# Reading an antibody interface on a bacterial cupin

The target was a bacterial cupin, or possibly one domain of it: MAKLVDQPAQIKTTDHKIINEFIGRANSKTSSVSIALLESPVGWKEPGQVPGFAEYSVVLEGILHVETKTGSFDVNAGQAIIVEKDEWVRYSTPKKWTKYLAVCIPAFSPDKVYQDE

The starting binder was an antibody Fv: VH: QVQLLESGGKLVKPGGSLRLSCAASGFTFSDYSMIWIRQAPGKGLEWISYIFLYGGTTIYADSLMGRFTISRDNAKNSLYLQMNSLRTEDTAVYYCAREAGVEYGGYKIAVGFDHWGQGTLVTVSS VL: DIVMTQSPLSLPVTPGEPASISCRSSQSYNPNNEFQYLEWYLQKPGQSPQLLIYLASERFSGVPDRFSGSGSGTDFTLKISRVEAEDAGVYYCMQDRFTSLTFGGGTKVEIK

Predicted complex (target, then binder):
């Protein structure tokens, strides 16, 4: 059975990352997976976190910087990164405005995230 | 306590230029996005421009693009509006304001403007 | 641009009576999105605007509980359950959902 999701839920955070969630808890009321299109301004950064979900990010434009306990990555347009659940991670876009697709399994929830900085 | 103080408003002739300043105190200025809003005498509020906390990203109302430039200097806790090619319809009180953030649904959501300056009057007249 | 239309333009109110102000958006919000990016401000005579309501229905800190906001989609309402003399001024709604901002034209509340 197919369902059309005709509009995303837009979430505007104070750091001006724009989250357009098509599938997930805020829009389709889906808990098994979330799919969001994100736009992060140049210079955006967030605190480190230890999510209770796996996150799969595909960069469409720009460069997503991903810091882990063992090293860091610049994820360029046309590339993707896998961050397993329960691993410390810190995301930023220090060089360019960046547009990326994020898939979380299970669906993103703020209460499944521990932040320490 | 949070304070915003606009300055620089004065009488200018059409075609002239003017730079407005907004001095911020009582909060960590670099953590906040800032805005300019104006109000012509006896009229409503009109958004002019918006500058992100990251300093490099600016957004302008379509009708004012190209004539006005917003900027900030985080080391001086100051926001600026450079106005060029002024017209009589630019006569207004100009306010600066600070973007508000609230905890909602597990996010810190951007929800308008919680602190405004007292405004500075710009009069454009021959 | 998104147009925000307020009604009425002027609203004389007897102290102690309720007041209701309407704001209509030219483009519909997603009614299923719990984040309805619609704010209400009060500008008292001679003062700068002050934030009353955010996310259509949430009272900002320090705002009396006689103020309430509601609505989704295209139609939003600000209600004052019992108007007091200090509530006189011009009320503005504002949309801020698409990295642009639009104020309504304002509703002047006058105490009779």
């Amino acid at each position: 059975m197919a369902k059309l999701v005709d509009q995303p839920a837009q979430i505007k955070t104070t750091d001006h990352k724009i989250i357009n969630e098509f599938i997930g808890r805020a829009n389709s009321k889906t808990s098994s997976v979330s799919i969001a299109l994100l736009e992060s301004p140049v210079g955006w950064k967030e605190p480190g976190q230890v999510p209770g979900f796996a996150e799969y990010s595909v960069v469409l434009e720009g460069i997503l910087h991903v810091e882990t306990k063992t090293g860091s990555f610049d994820v360029n347009a046309g590339q993707a990164i896998i961050v397993e659940k329960d691993e410390w991670v810190r995301y930023s876009t220090p060089k360019k405005w960046t547009k990326y697709l994020a898939v979380c399994i299970p669906a993103f929830s703020p209460d499944k995230v521990y932040q320490d900085e | 306590q949070v304070q915003l103080l606009e300055s620089g408003g004065k009488l200018v002739k059409p075609g002239g230029s003017l730079r407005l300043s907004c001095a911020a105190s009582g909060f960590t200025f670099s953590d906040y996005s800032m805005i300019w809003i104006r109000q012509a005498p006896g009229k409503g509020l009109e958004w002019i421009s918006y500058i992100f906390l990251y300093g490099g990203t600016t957004i302008y109302a379509d009708s004012l693009m190209g004539r006005f430039t917003i900027s900030r200097d985080n080391a001086k806790n100051s926001l600026y509006l450079q106005m060029n090619s002024l017209r009589t319809e630019d006569t207004a009180v100009y306010y600066c304001a600070r973007e508000a953030g609230v905890e909602y649904g597990g996010y810190k959501i951007a929800v308008g403007f919680d602190h405004w300056g007292q405004g500075t009057l710009v009069t454009v007249s021959s | 641009d998104i147009v925000m239309t307020q009604s009425p333009l002027s609203l004389p109110v007897t102290p102690g009576e309720p007041a209701s102000i309407s704001c209509r958006s030219s483009q519909s919000y997603n009614p299923n999105n719990e984040f309805q990016y619609l704010e209400w401000y009060l500008q008292k005579p001679g003062q700068s605007p002050q934030l009353l309501i955010y996310l259509a229905s949430e009272r900002f800190s320090g705002v009396p509980d006689r103020f309430s906001g509601s609505g989704s989609g295209t139609d939003f309402t600000l209600k004052i359950s019992r108007v007091e003399a200090e509530d006189a001024g011009v009320y503005y709604c504002m949309q801020d959902r698409f990295t642009s901002l639009t104020f309504g034209g304002g509703t002047k509340v006058e105490i009779k």

Heavy-chain residues carry the prefix H: and light-chain residues L:, numbered sequentially along each chain. Residues without a prefix belong to the target. All structures were modeled, so read every effect on binding as a prediction, not a measurement.

The starting design sat along the target's A9–T13 strand and the loop after it. In CDR-H3, H:K108 and H:A110 made backbone-to-backbone hydrogen bonds with T14 and K12, while H:Y107 lay against I11, F108 and P110. H:S33, H:Y50 and H:E99 hydrogen-bonded to the target histidine H16, and H:Y54 rested on D15, P41, G43 and W44. CDR-L1 followed the stretch from Q7 to K12.

## 1. H:L53->F

With H:L53->F, the design was predicted to bind less well than the start, which remained the working design. The CDR-H2 leucine had rested against D15 in a target loop. The mutant could not be placed reliably, so its contacts are unknown. A rigid aromatic ring may have been too bulky there.

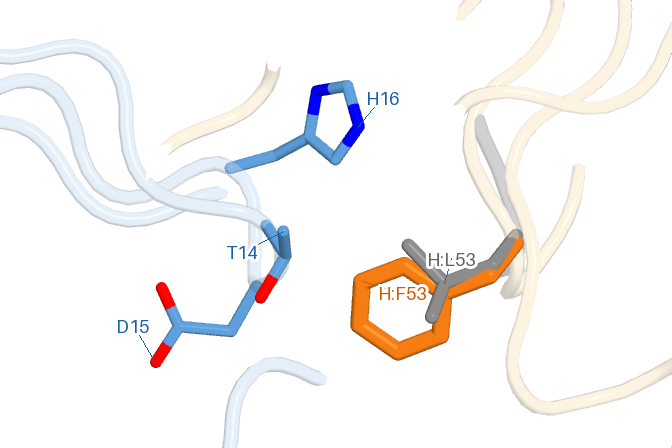
H:L53->F beside T14, D15 and H16, with the old side chain gray, the new one orange and target residues blue. In every panel, a dashed line is a polar contact in that particular model; the discussion ignores those that don't recur across predictions.

## 2. L:F35->N

The L:F35->N variant looked like a far worse binder in the model and was dropped. This CDR-L1 phenylalanine had lain against I11, a hydrophobic side chain on the strand. No trustworthy pose emerged with asparagine, whose small polar amide would probably cover isoleucine poorly.

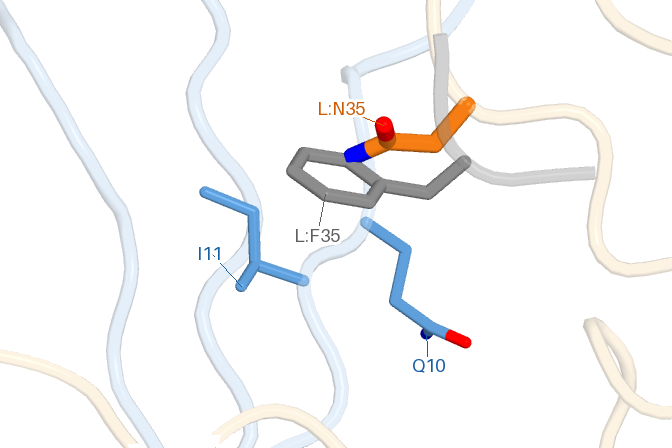
L:F35->N with target residues Q10 and I11.

## 3. L:R97->L

All told, L:R97->L left predicted binding about the same, and the working design stood. The CDR-L3 arginine had only grazed Q10 and K12, whereas leucine settled against Q10. Neither the lost positive charge nor the added packing seemed to count for much.

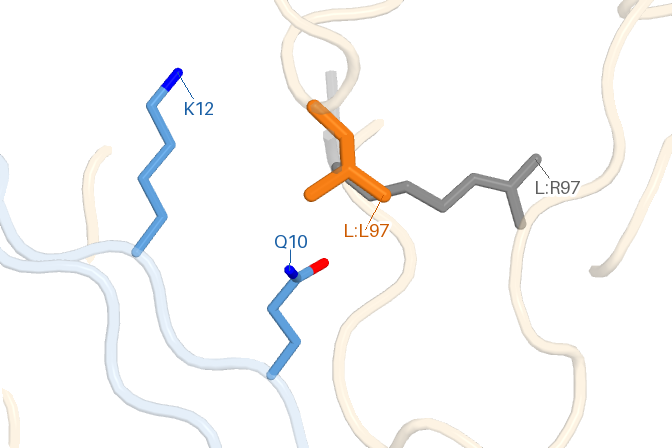
L:R97->L with target residues Q10 and K12.

## 4. L:N33->W

Had L:N33->W gone ahead, predicted binding would have weakened, so it was set aside. In CDR-L1, asparagine had packed against A9 and hydrogen-bonded to the backbone of Q10. Tryptophan leaned on Q10 but kept neither interaction. Although H:I109 gained contact with I11, the extra packing apparently could not replace a small, well-placed polar group.

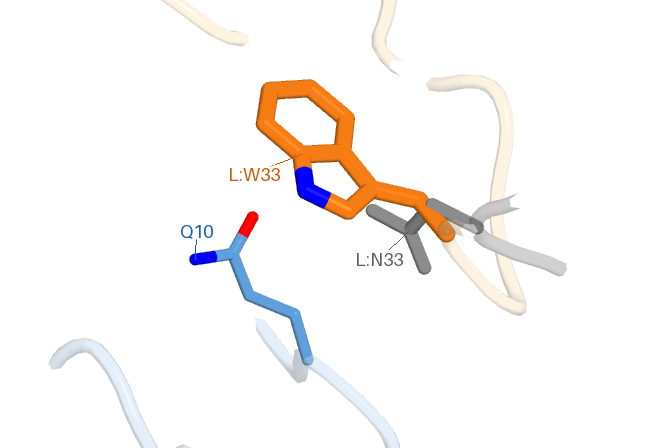
L:N33->W near Q10, with the old binder superimposed on the new pose.

## 5. H:G105->M

The H:G105->M variant looked neither better nor worse as a predicted binder and was not kept. The CDR-H3 glycine had brushed P110. Methionine also reached R25 and A26, but all these contacts were glancing, and L:Y37 lost its packing against I11. A hydrophobic side chain generally pays only when it becomes buried, and this one seemed to find no pocket.

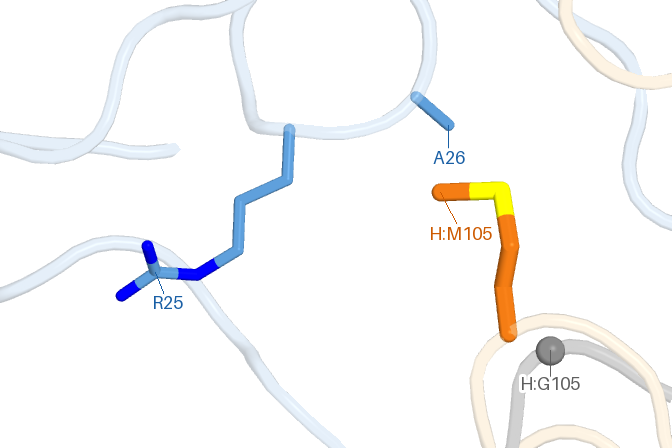
H:G105->M with target residues R25 and A26.

## 6. L:Y37->D

On balance, L:Y37->D was computed to bind much as before, leaving the working design unchanged. The CDR-L1 tyrosine had hydrogen-bonded to the backbone of Q10 and K12 and lain along Q10, I11 and K12. The shorter aspartate scarcely reached K12, despite its complementary charge.

Elsewhere, H:E99 traded its hydrogen bond to H16 for a salt bridge with K12, H:Y104 met P110, and H:I109 met I11. Meanwhile H:F52 lost P41 and H:Y54 lost W44. These gains and losses may have canceled.

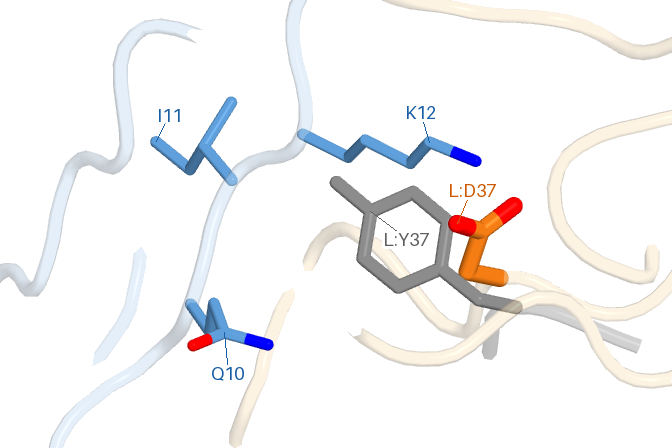
L:Y37->D with target residues Q10, I11 and K12.

## 7. L:F35->E

Adopting L:F35->E would have left a far weaker predicted binder, so phenylalanine stayed. Glutamate replaced the ring that had covered I11, and again no dependable pose resulted. Both a neutral polar residue and a charged one had now fared very badly, suggesting that this position needed a large nonpolar surface.

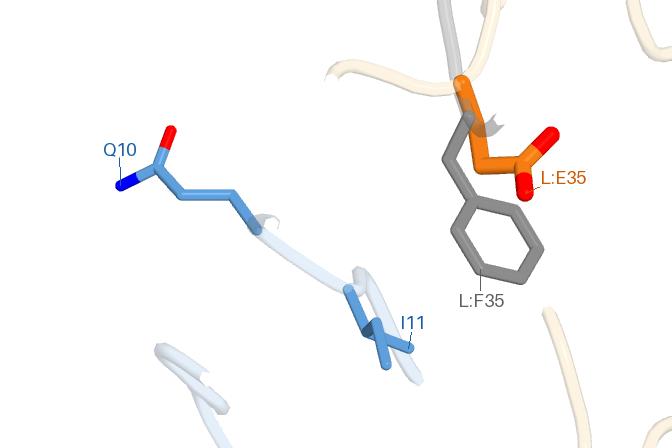
L:F35->E with target residues Q10 and I11.

## 8. L:D96->N

The L:D96->N variant appeared level with the working design in predicted binding and was not carried forward. This CDR-L3 position kept its backbone hydrogen bond to K12, and the new amide added a side-chain bond. The backbone of L:F98 also bonded to K12, but H:Y50 lost its hydrogen bond to H16. More hydrogen bonding around the lysine brought no evident net benefit.

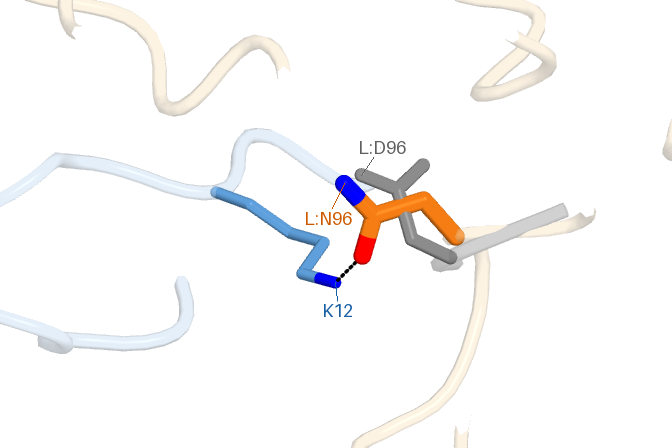
L:D96->N with target residue K12.

## 9. L:F98->P

All told, L:F98->P was predicted to bind more strongly, and it became the working design. Phenylalanine had only skimmed Q10, whereas proline nestled against Q10, K12 and I18. Its compact ring probably fitted these strand residues better, and its restricted backbone may have steadied CDR-L3. Here the smaller residue made the fuller contact.

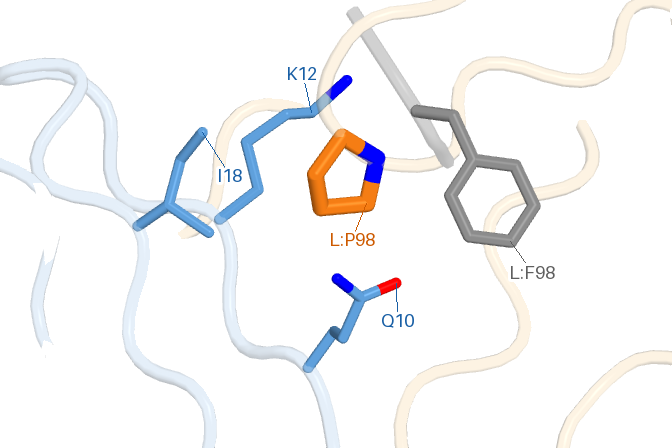
L:F98->P with target residues Q10, K12 and I18.

## 10. L:N32->V

With L:N32->V, the model favored the existing working design, and the mutation was discarded. The CDR-L1 asparagine had lightly touched A26 and K29. Valine made no lasting target contact, and neighboring L:N33 lost its packing against A9. Such faint original contacts hardly explain the decline, but a beta-branched residue may have disturbed the loop's shape.

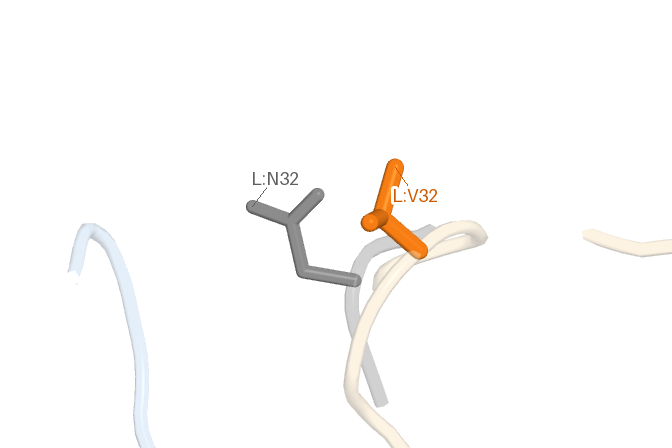
L:N32->V, with the old binder superimposed on the new pose and no target residue near enough to draw.

## 11. L:Y37->H

The L:Y37->H variant looked like a better binder in the prediction and became the working design, retaining L:P98. By this stage, tyrosine had been packing against K12 and bonding to the backbone of Q10 and K12. Histidine kept both K12 interactions and released Q10.

The heavy chain's contacts shifted too. H:S33 left H16 to bond with the T14 backbone, H:Y50 left H16 to lie against K12, and H:E99 formed a salt bridge with K12. That bridge had also appeared with aspartate, without a net gain, so it was unlikely to be the whole explanation. Histidine may have been small enough to let the heavy chain close in, yet able to hold K12 as aspartate had not.

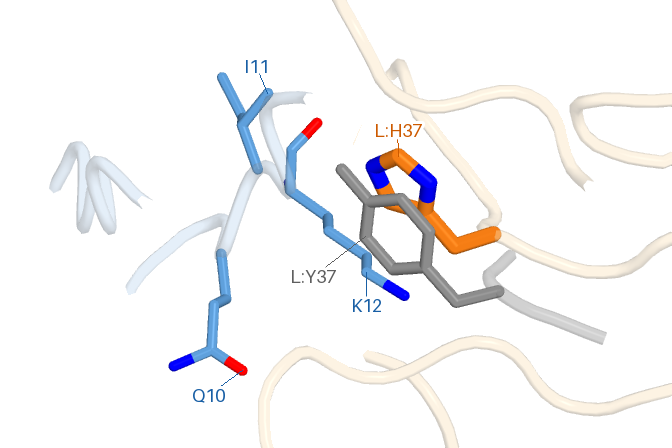
L:Y37->H with target residues Q10, I11 and K12.

## 12. L:N33->S

Overall, L:N33->S was expected to bind more weakly and was not kept. Serine preserved the packing against A9 but lost the hydrogen bond to the Q10 backbone, probably because it was too short. Tryptophan had lost the same bond, pointing to the reach and polarity of asparagine's amide as what mattered.

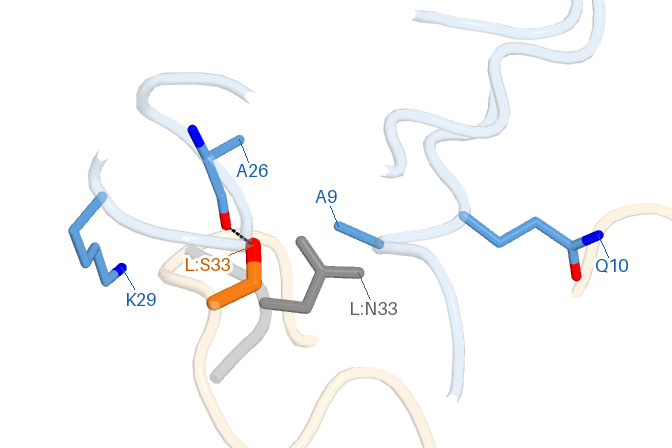
L:N33->S with target residues A9, Q10, A26 and K29.

## 13. H:G106->P

With H:G106->P, the working design was outperformed in predicted binding, and the mutation joined L:P98 and L:H37. The CDR-H3 glycine had made only passing contact with E46 and Q115. Proline sat against E46, Q49, F108 and V113. Its ring offered nonpolar surface to the phenylalanine and valine, and it may also have stiffened a flexible loop, lowering the cost of ordering it on binding.

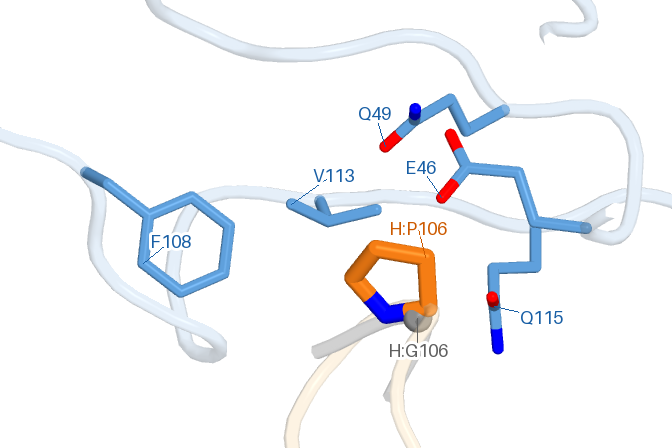
H:G106->P with target residues E46, Q49, F108, V113 and Q115.

## 14. H:I109->V

The H:I109->V variant looked neither stronger nor weaker in the model, so isoleucine stayed. Both CDR-H3 side chains rested against I11, although with valine H:A110 lost its packing against T14. Either branched hydrophobic residue seemed adequate.

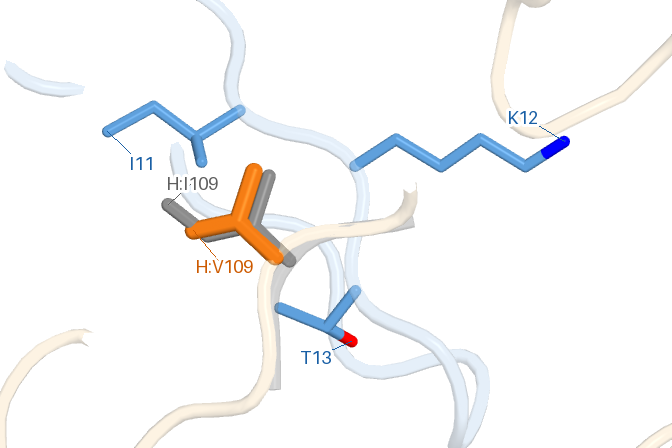
H:I109->V with target residues I11, K12 and T13.

## The final design

The best design overall combined L:F98->P, L:Y37->H and H:G106->P. It was predicted to bind far better than the start, with a confidently modeled interface.

Its sequence was: VH: QVQLLESGGKLVKPGGSLRLSCAASGFTFSDYSMIWIRQAPGKGLEWISYIFLYGGTTIYADSLMGRFTISRDNAKNSLYLQMNSLRTEDTAVYYCAREAGVEYGPYKIAVGFDHWGQGTLVTVSS VL: DIVMTQSPLSLPVTPGEPASISCRSSQSYNPNNEFQHLEWYLQKPGQSPQLLIYLASERFSGVPDRFSGSGSGTDFTLKISRVEAEDAGVYYCMQDRPTSLTFGGGTKVEIK

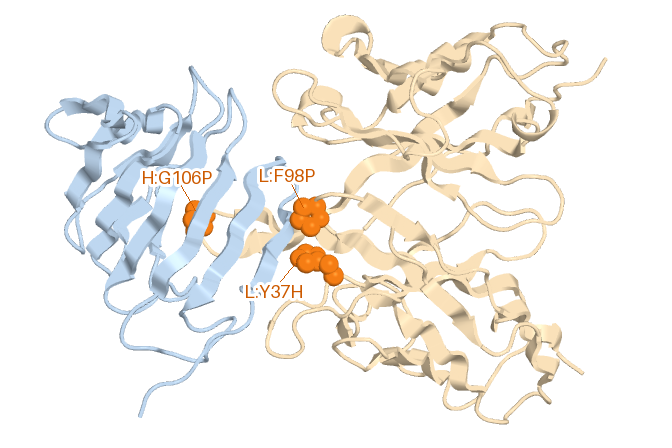
The whole final complex, with the target pale blue, the binder pale orange and side chains that differ from the start as orange spheres.

## What this target wants from a binder

The predictions favored a close grip on the stretch from A9 to T14. H:K108 and H:A110 paired with its backbone, and L:N33 supplied an amide to the backbone of Q10. I11 suited nonpolar cover, from the ring of L:F35 and from isoleucine or valine at H:109.

K12 was the hub of the final model, with salt bridges to H:E99 and L:D96, although asparagine had served equally well at L:96 in an earlier design. H:Y50 and L:H37 provided both packing and hydrogen bonds there. Compact prolines were favored at L:98, against Q10, K12 and I18, and at H:106, against the patch around F108 and V113.

The predictions argued most strongly against polar or charged replacements for L:F35. They also disfavored giving up the amide of L:N33, placing valine at L:32, and enlarging H:L53 to phenylalanine. Leucine at L:97 and methionine at H:105 brought no predicted gain, so hydrophobic surface appeared useful only where it fitted the target closely.